The target is the integron-associated effector binding protein from Paenibacillus, or possibly one domain of it.

Target sequence: MFVTRVERAQFSLLVVKVACSGEAVRQGWKELYQRLDPDSMQRLTAASYGYVLVPEWQWDSGVRDLWVGIKAWPEMTAPEGTAVIDIPERQYAKIRVHGDRRKMEEAYEELNRWFMQSELERDTSISSYSIEANALFPVNPFDIPAHVISYFQYDIYAPIKPN

Starting minibinder: MRRRRLTPEERRELARRKRARLRAMIRWARRMLEEAREEGDEELIIMIAPLLRQLIAVLEEAEAAER

Predicted complex (target, then binder):
């Protein structure tokens, strides 16, 4: 498992804002699904990802908010209780998590070590997000209770401060 | 476009900022873990304790490299 530097094009997410807890994240996913209209639900496919956004600007005072969501498409109207967040084109440090809980912990450790050893910085400015991308199928991992989860497979994108 | 190379002083300052950020993240994780234990929020404990361990490990490595 290793860190790569990647660029992601601009994209938009339809999100629900939640408190920073496992229960709130799971409830947020339920609320999102309840608020999606049937056409939007039908457009989710086996290739669809669910996203968790982590606000990089909150680390100094403590992360209080998370956002959970799906990729928005151009004609999508945000249901009440949801919002659209535009994520700008930018550089990320990416690492893929695959394995048990220890492998998941090692991925975060390796990502932080990569920044410590590089001449690059995380971007902690307002509206800078880390992104966790999870496959929604066959099962959204946030439908599985935290104490039961034994296997993790997702990508972490940490924003790199621009020059 | 290629970024210019940092001077030794610029590198030291960057390393100091990064260590300070790790310390801030550790302070947050300790507080969150403490609050979760007081409230009996076992799910939050499971989430935060491993994060705290890995942040401490990375900071210790960075501090050892500066010695």
């Amino acid at each position: 498992m290793f860190v790569t530097r990647v660029e992601r094009a601009q994209f938009s997410l339809l999100v629900v804002k939640v408190a920073c807890s496992g229960e709130a994240v799971r409830q947020g996913w339920k609320e999102l699904y309840q608020r999606l209209d049937p056409d939007s639900m039908q457009r989710l496919t086996a290739a669809s990802y669910g996203y968790v956004l982590v606000p990089e600007w909150q680390w100094d005072s403590g992360v209080r908010d998370l956002w959970v969501g799906i990729k928005a498409w151009p004609e999508m109207t945000a249901p009440e209780g949801t919002a659209v967040i535009d994520i700008p084109e930018r550089q990320y440090a990416k690492i893929r998590v695959h394995g048990d809980r220890r492998k998941m912990e090692e991925a975060y450790e390796e990502l932080n070590r990569w920044f410590m050893q590089s001449e690059l910085e995380r971007d902690t400015s307002i509206s800078s997000y880390s992104i966790e991308a999870n496959a929604l199928f066959p099962v959204n991992p946030f439908d599985i209770p935290a104490h039961v989860i034994s296997y993790f497979q997702y990508d972490i994108y940490a924003p790199i401060k621009p020059n | 476009m290629r970024r210019r190379r940092l001077t030794p002083e610029e590198r030291r300052e960057l390393a100091r900022r990064k260590r300070a950020r790790l310390r801030a993240m550790i302070r947050w994780a300790r507080r969150m873990l403490e609050e979760a234990r007081e409230e009996g929020d076992e799910e939050l404990i499971i989430m935060i304790a491993p994060l705290l361990r890995q942040l401490i490990a990375v900071l210790e490595e960075a501090e050892a490299a500066e010695r």

Nothing here has been measured: every structure and every effect on binding is a computer prediction.

## Candidate 1: R21F

What is the net effect of R21F on binding? A large predicted gain. On the binder's first helix, R21 forms a salt bridge with the target's E56 and lies against W59, R122 and T124, which puts its positive charge beside that of R122. Phenylalanine gives up the salt bridge but keeps the packing, and the binder's L22 now reaches the target's N112. A neutral ring probably suits this spot because it complements W59 without repelling R122. This candidate becomes the template, the design on which further changes are made.

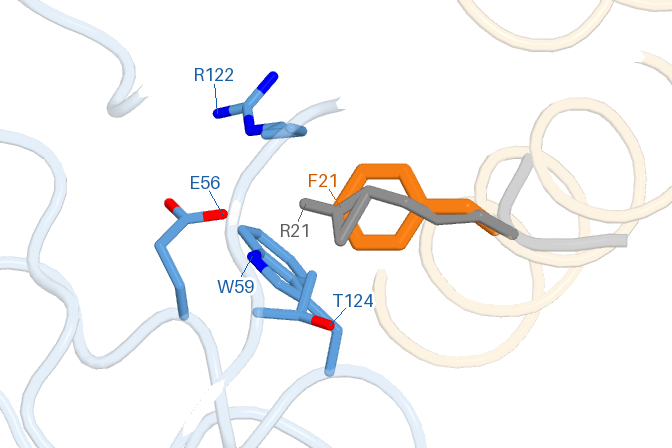
R21F beside the target's E56, W59, R122 and T124, with the old side chain gray, the new one orange and target residues blue. These views use one predicted model apiece and draw its polar contacts as dashes; some don't hold up in repeat predictions, and the text doesn't count them.

## Candidate 2: L22V

Is the L22V variant a weaker or stronger partner for the target? Weaker, the model suggests. Leucine, on the first helix, touches the target's N112 and M116, while the shorter valine keeps only M116. The binder's Q54 also loses a hydrogen bond to the target's E109 backbone. New contacts from binder R27 to target D60 and binder A62 to target M116 apparently do not make up for leucine's reach.

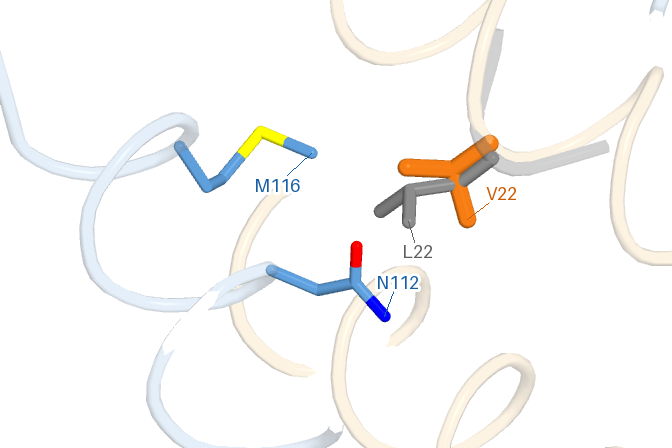
L22V with the target's N112 and M116.

## Candidate 3: R3K

How is R3K expected to bind relative to the template? Probably far less well. R3 sits in the binder's N-terminal loop and rests on the target's last residue, N163. Lysine preserves the charge, yet the model can no longer place the binder reliably. One peripheral contact does not explain so large an effect.

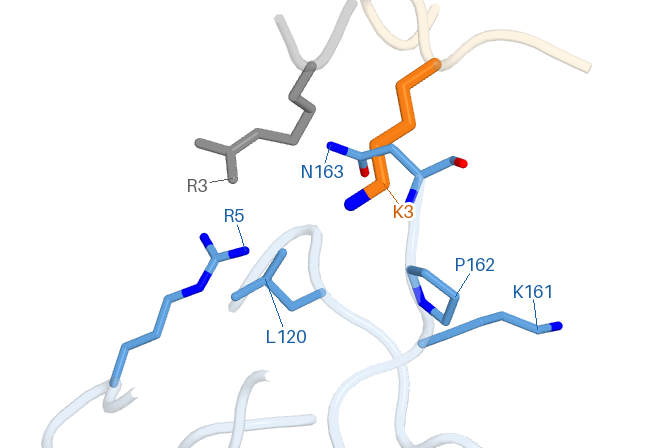
R3K overlaid on the template's pose, near the target's R5, L120, K161, P162 and N163.

## Candidate 4: R11Q

Is R11Q predicted to bind less well than the template? Yes, much weaker binding is predicted. R11, early in the first helix, makes a salt bridge with E119 in a target loop. With glutamine, no convincing complex emerges. A neutral amide cannot form that ion pair, so the lost attraction may be part of the cause.

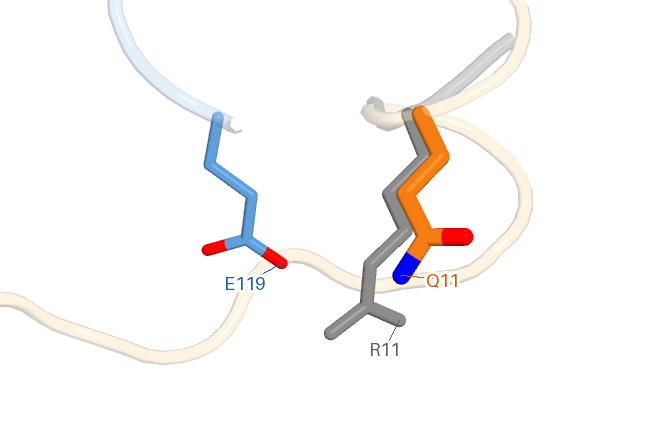
R11Q overlaid on the template's pose, with the target's E119.

## Candidate 5: L55W

Does L55W lose or gain affinity? It is predicted to lose a great deal. L55, on the second helix, only grazes the target's N112, and the tryptophan variant has no dependable bound arrangement. The big indole ring may crowd the interface or disturb the packing of the binder's own helices.

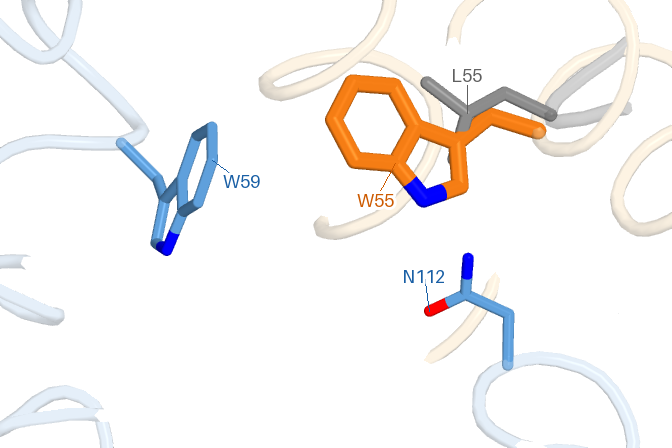
L55W overlaid on the template's pose, near the target's W59 and N112.

## Candidate 6: L14Q

What does L14Q do to binding overall? It brings a large computed loss. From the first helix, L14 lies against the target's E119 and E121, and with glutamine the binder's position becomes uncertain. Glutamates have nonpolar stems beneath their charged tips, and leucine plausibly covers these better than a polar amide does.

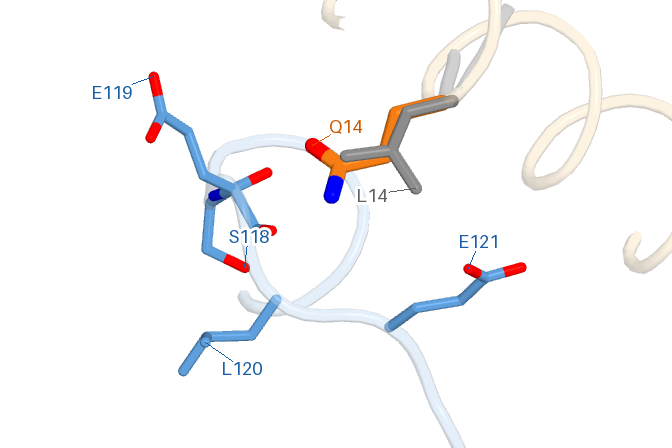
L14Q overlaid on the template's pose, along target residues S118 to E121.

## Candidate 7: R27N

Does R27N make a stronger or a weaker partner? A far weaker one, by prediction. R27, on the first helix, just brushes the target's D60, and the asparagine variant fails to dock convincingly. So slight a contact hardly explains this, though asparagine both removes a positive charge near an acid and is a poor helix former.

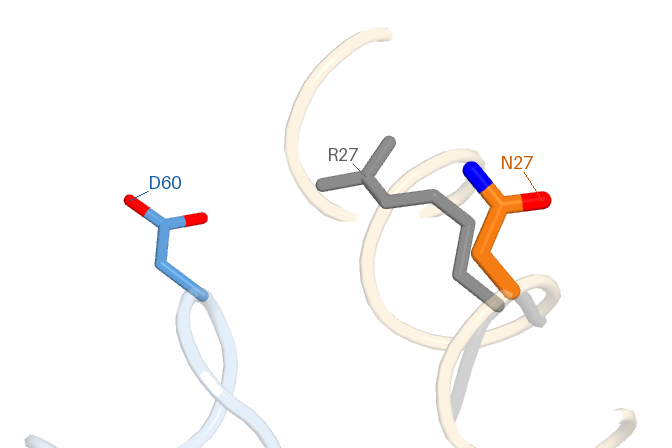
R27N overlaid on the template's pose, with the target's D60.

## Candidate 8: M32F

What is the expected outcome of M32F? Binding is predicted to be severely impaired. M32, further along the first helix, rests against C20 in a target loop. With phenylalanine, the model settles on no trustworthy complex. A rigid ring may fit poorly where a slender, flexible chain can adapt.

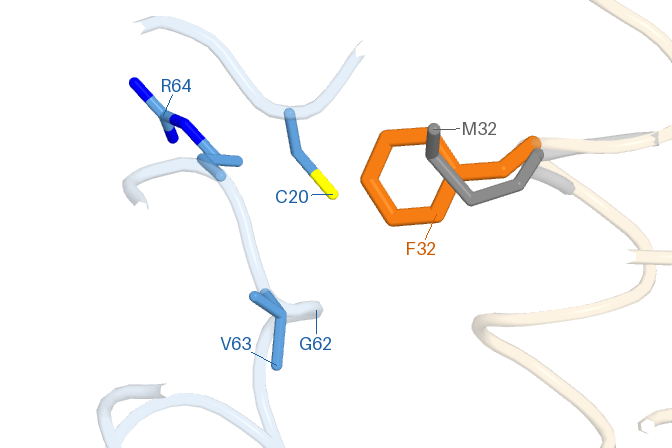
M32F overlaid on the template's pose, near the target's C20, G62, V63 and R64.

## Candidate 9: I46F

Is I46F expected to bind less well than the template? No, better binding is expected. I46, on the second helix, makes only glancing contact with the target's R101. Phenylalanine packs against R101, A146 and H147, and its backbone forms a hydrogen bond with R101.

Its neighbors engage too: the binder's E43 meets the target's P145 and hydrogen bonds to the A146 backbone, while the binder's M47 settles onto A146. The ring seems to fill an underused space and seat this part of the helix. I46F joins R21F in the template.

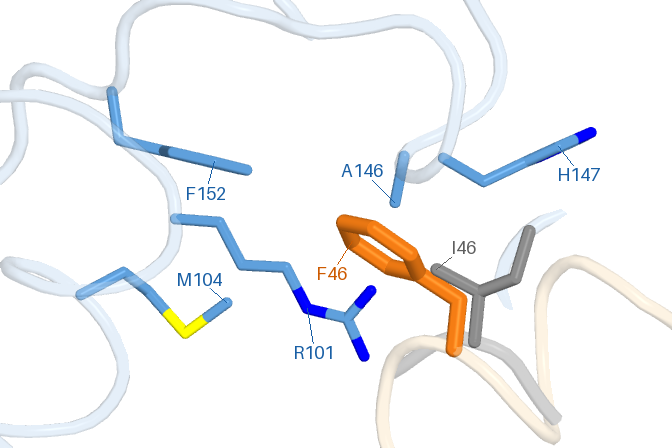
I46F among the target's R101, M104, A146, H147 and F152.

## Candidate 10: M25V

Is affinity gained or lost with M25V? Much is lost, according to the model. Both side chains touch the target's W59 from the first helix, but in the variant the binder's Q54 loses its packing on the target's Y108 and its hydrogen bond to the E109 backbone. The short, branched valine may change how the two helices sit, with a cost felt away from the change itself.

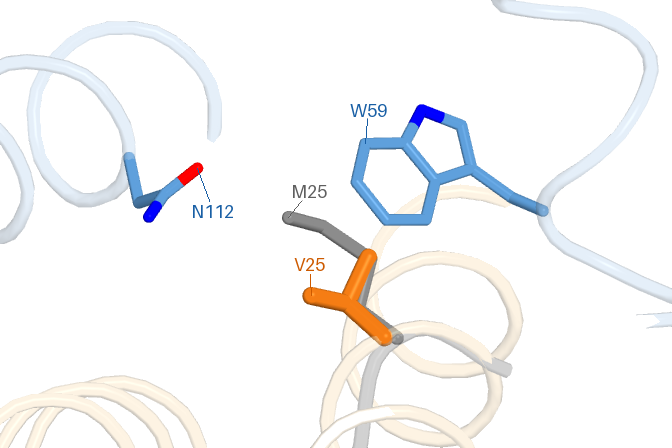
M25V with the target's W59 and N112.

## Candidate 11: L55W

What is the net effect of L55W now that the template carries F46? A large predicted loss, as before. L55 still skims the target's N112, and tryptophan again leaves the complex poorly defined. The same result in two backgrounds suggests that a light contact need not mean spare room.

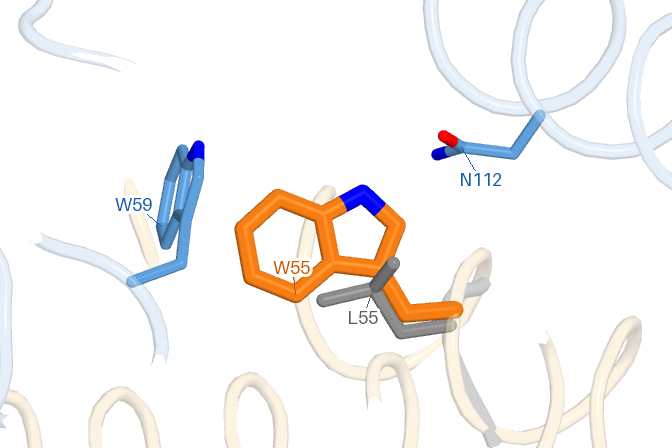
L55W overlaid on the updated template's pose, near the target's W59 and N112.

## Candidate 12: Q54Y

Is Q54Y a weaker or stronger partner? Much weaker, it appears from the prediction. Q54, on the second helix, packs against the target's Y108 and E109 and hydrogen bonds to the E109 backbone. Tyrosine retains only the packing on E109. Further off, binder E43 slips from target P145, and binder M47 from target A146. The ring probably cannot fit as closely as the amide or reproduce its hydrogen bond.

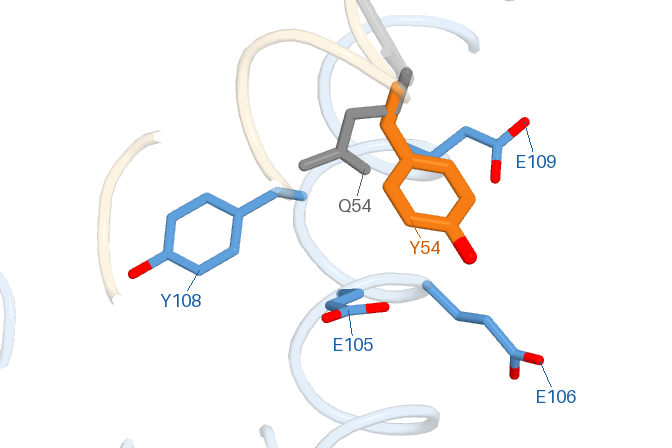
Q54Y with the target's E105, E106, Y108 and E109.

## Candidate 13: M32Q

How should M32Q compare with the template? Its predicted binding is impaired. Methionine lies against the target's C20, whereas glutamine merely grazes C20 and V63. Though similar in size, glutamine seems to give up that packing without finding a hydrogen bond in return.

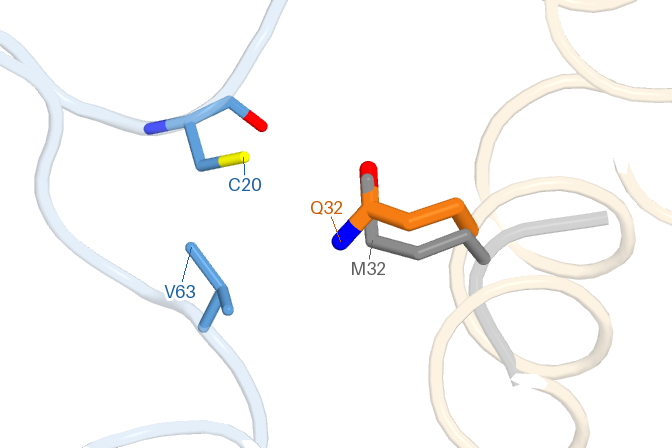
M32Q with the target's C20 and V63.

## Candidate 14: V58E

Is weaker binding predicted for V58E than for the template? Yes, its predicted binding is far weaker. V58, late in the second helix, sits against the target's E109 and N112. The glutamate variant yields no reliable placement. The likely trouble is a negative charge set right beside E109, where valine offered a compact nonpolar surface.

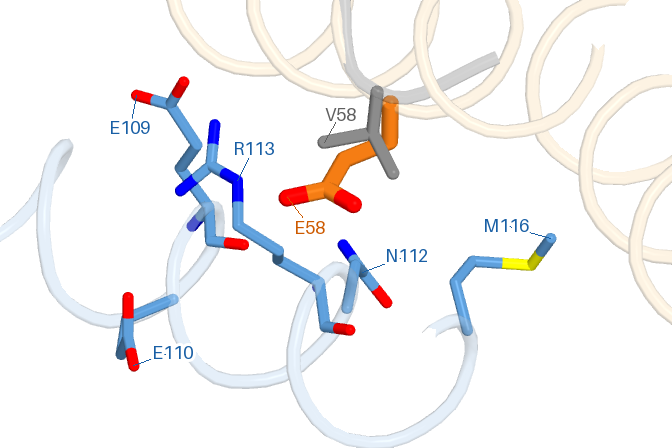
V58E overlaid on the template's pose, near the target's E109, E110, N112, R113 and M116.

## Candidate 15: M47Q

Does M47Q gain or lose affinity? Its modelled affinity falls sharply. M47, on the second helix, covers the target's A146, and with glutamine the model cannot say where the binder sits. Alanine's methyl group offers an amide nothing to hydrogen bond with, so this position probably needs a hydrophobic side chain.

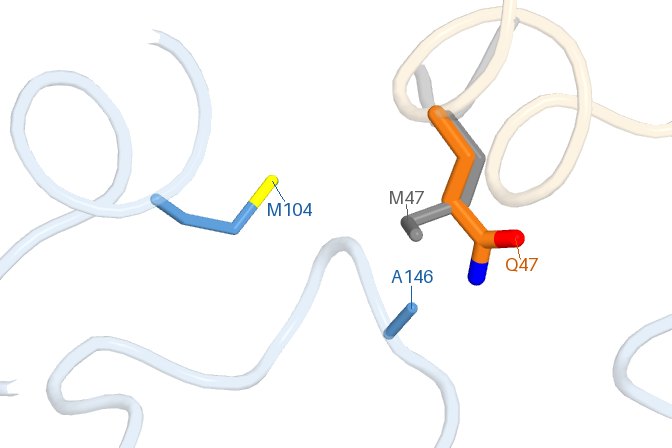
M47Q overlaid on the template's pose, with the target's M104 and A146.

## Candidate 16: L14I

What is the overall effect of L14I on binding? A predicted net loss. Isoleucine keeps leucine's contact with the target's E121 but misses E119. At the other end of the interface, binder E43 loses its packing on target P145 and its hydrogen bond to A146, and binder F46 leaves target H147. Taken with L14Q, this suggests that both nonpolar character and leucine's particular shape matter.

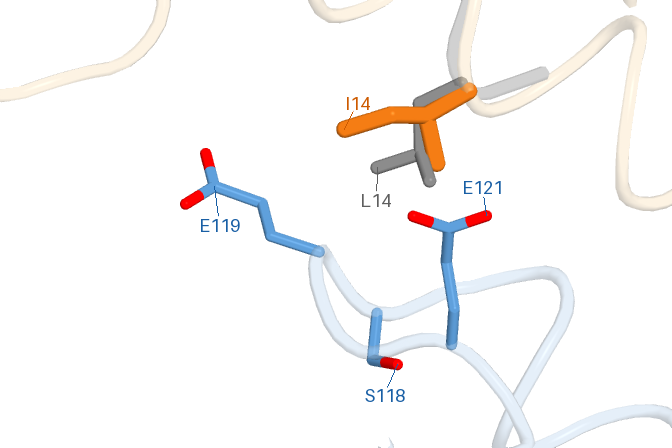
L14I with the target's S118, E119 and E121.

## Candidate 17: M32K

Is M32K a stronger or weaker partner for the target? Stronger, the prediction indicates. Lysine keeps methionine's packing on the target's C20 and adds a hydrogen bond to that residue's backbone. Its long, flexible stem can presumably follow the surface while its amine reaches a carbonyl, a combination that neither phenylalanine nor the shorter glutamine appears to manage. M32K is carried into the template.

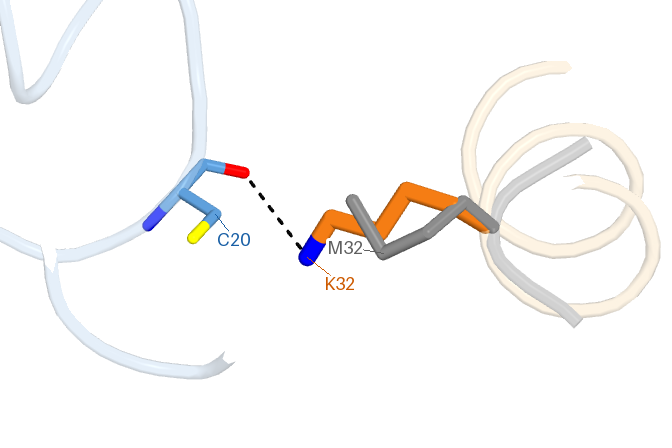
M32K with the target's C20.

## The resulting design

The best design is R21F/M32K/I46F. It is predicted to bind far better than the starting minibinder, and its interface is modelled with confidence.

Final sequence: MRRRRLTPEERRELARRKRAFLRAMIRWARRKLEEAREEGDEELIFMIAPLLRQLIAVLEEAEAAER

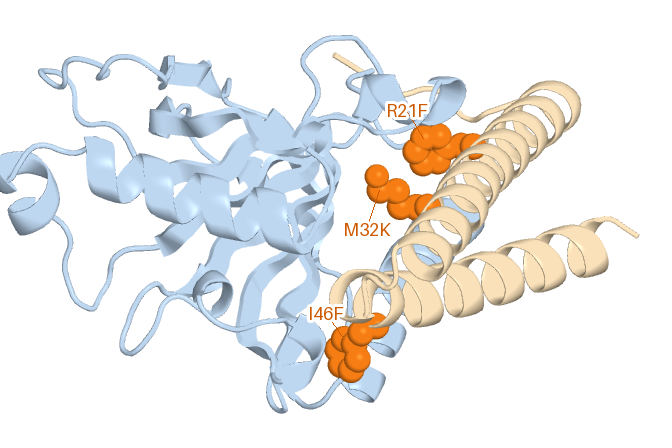
The whole final complex, with the target pale blue, the binder pale orange and the side chains that differ from the start as orange spheres.

## What this target wants

On the binder's first helix, the predictions favor an aromatic ring at 21 against the target's W59 and R122, leucines at 14 and 22, methionine at 25, and lysine at 32 to reach the target's C20 backbone. The binder's R17, K18 and W28 also hold the target, by a salt bridge, backbone hydrogen bonds and packing, but were never varied.

On the second helix, they favor phenylalanine at 46 and methionine at 47 around the target's R101 and A146, glutamine at 54 to hydrogen bond with the target's E109 backbone, and a small nonpolar residue at 58. The binder's E43, R53 and E61 add salt bridges, also untested.

The predictions argue against shortening the side chains at 22 and 25, making 14 or 47 polar, placing an acid at 58, and putting rings at 32, 54 or 55. They also favor keeping the binder's arginines at 3, 11 and 27, although the final model shows no substantial favorable contact to explain why.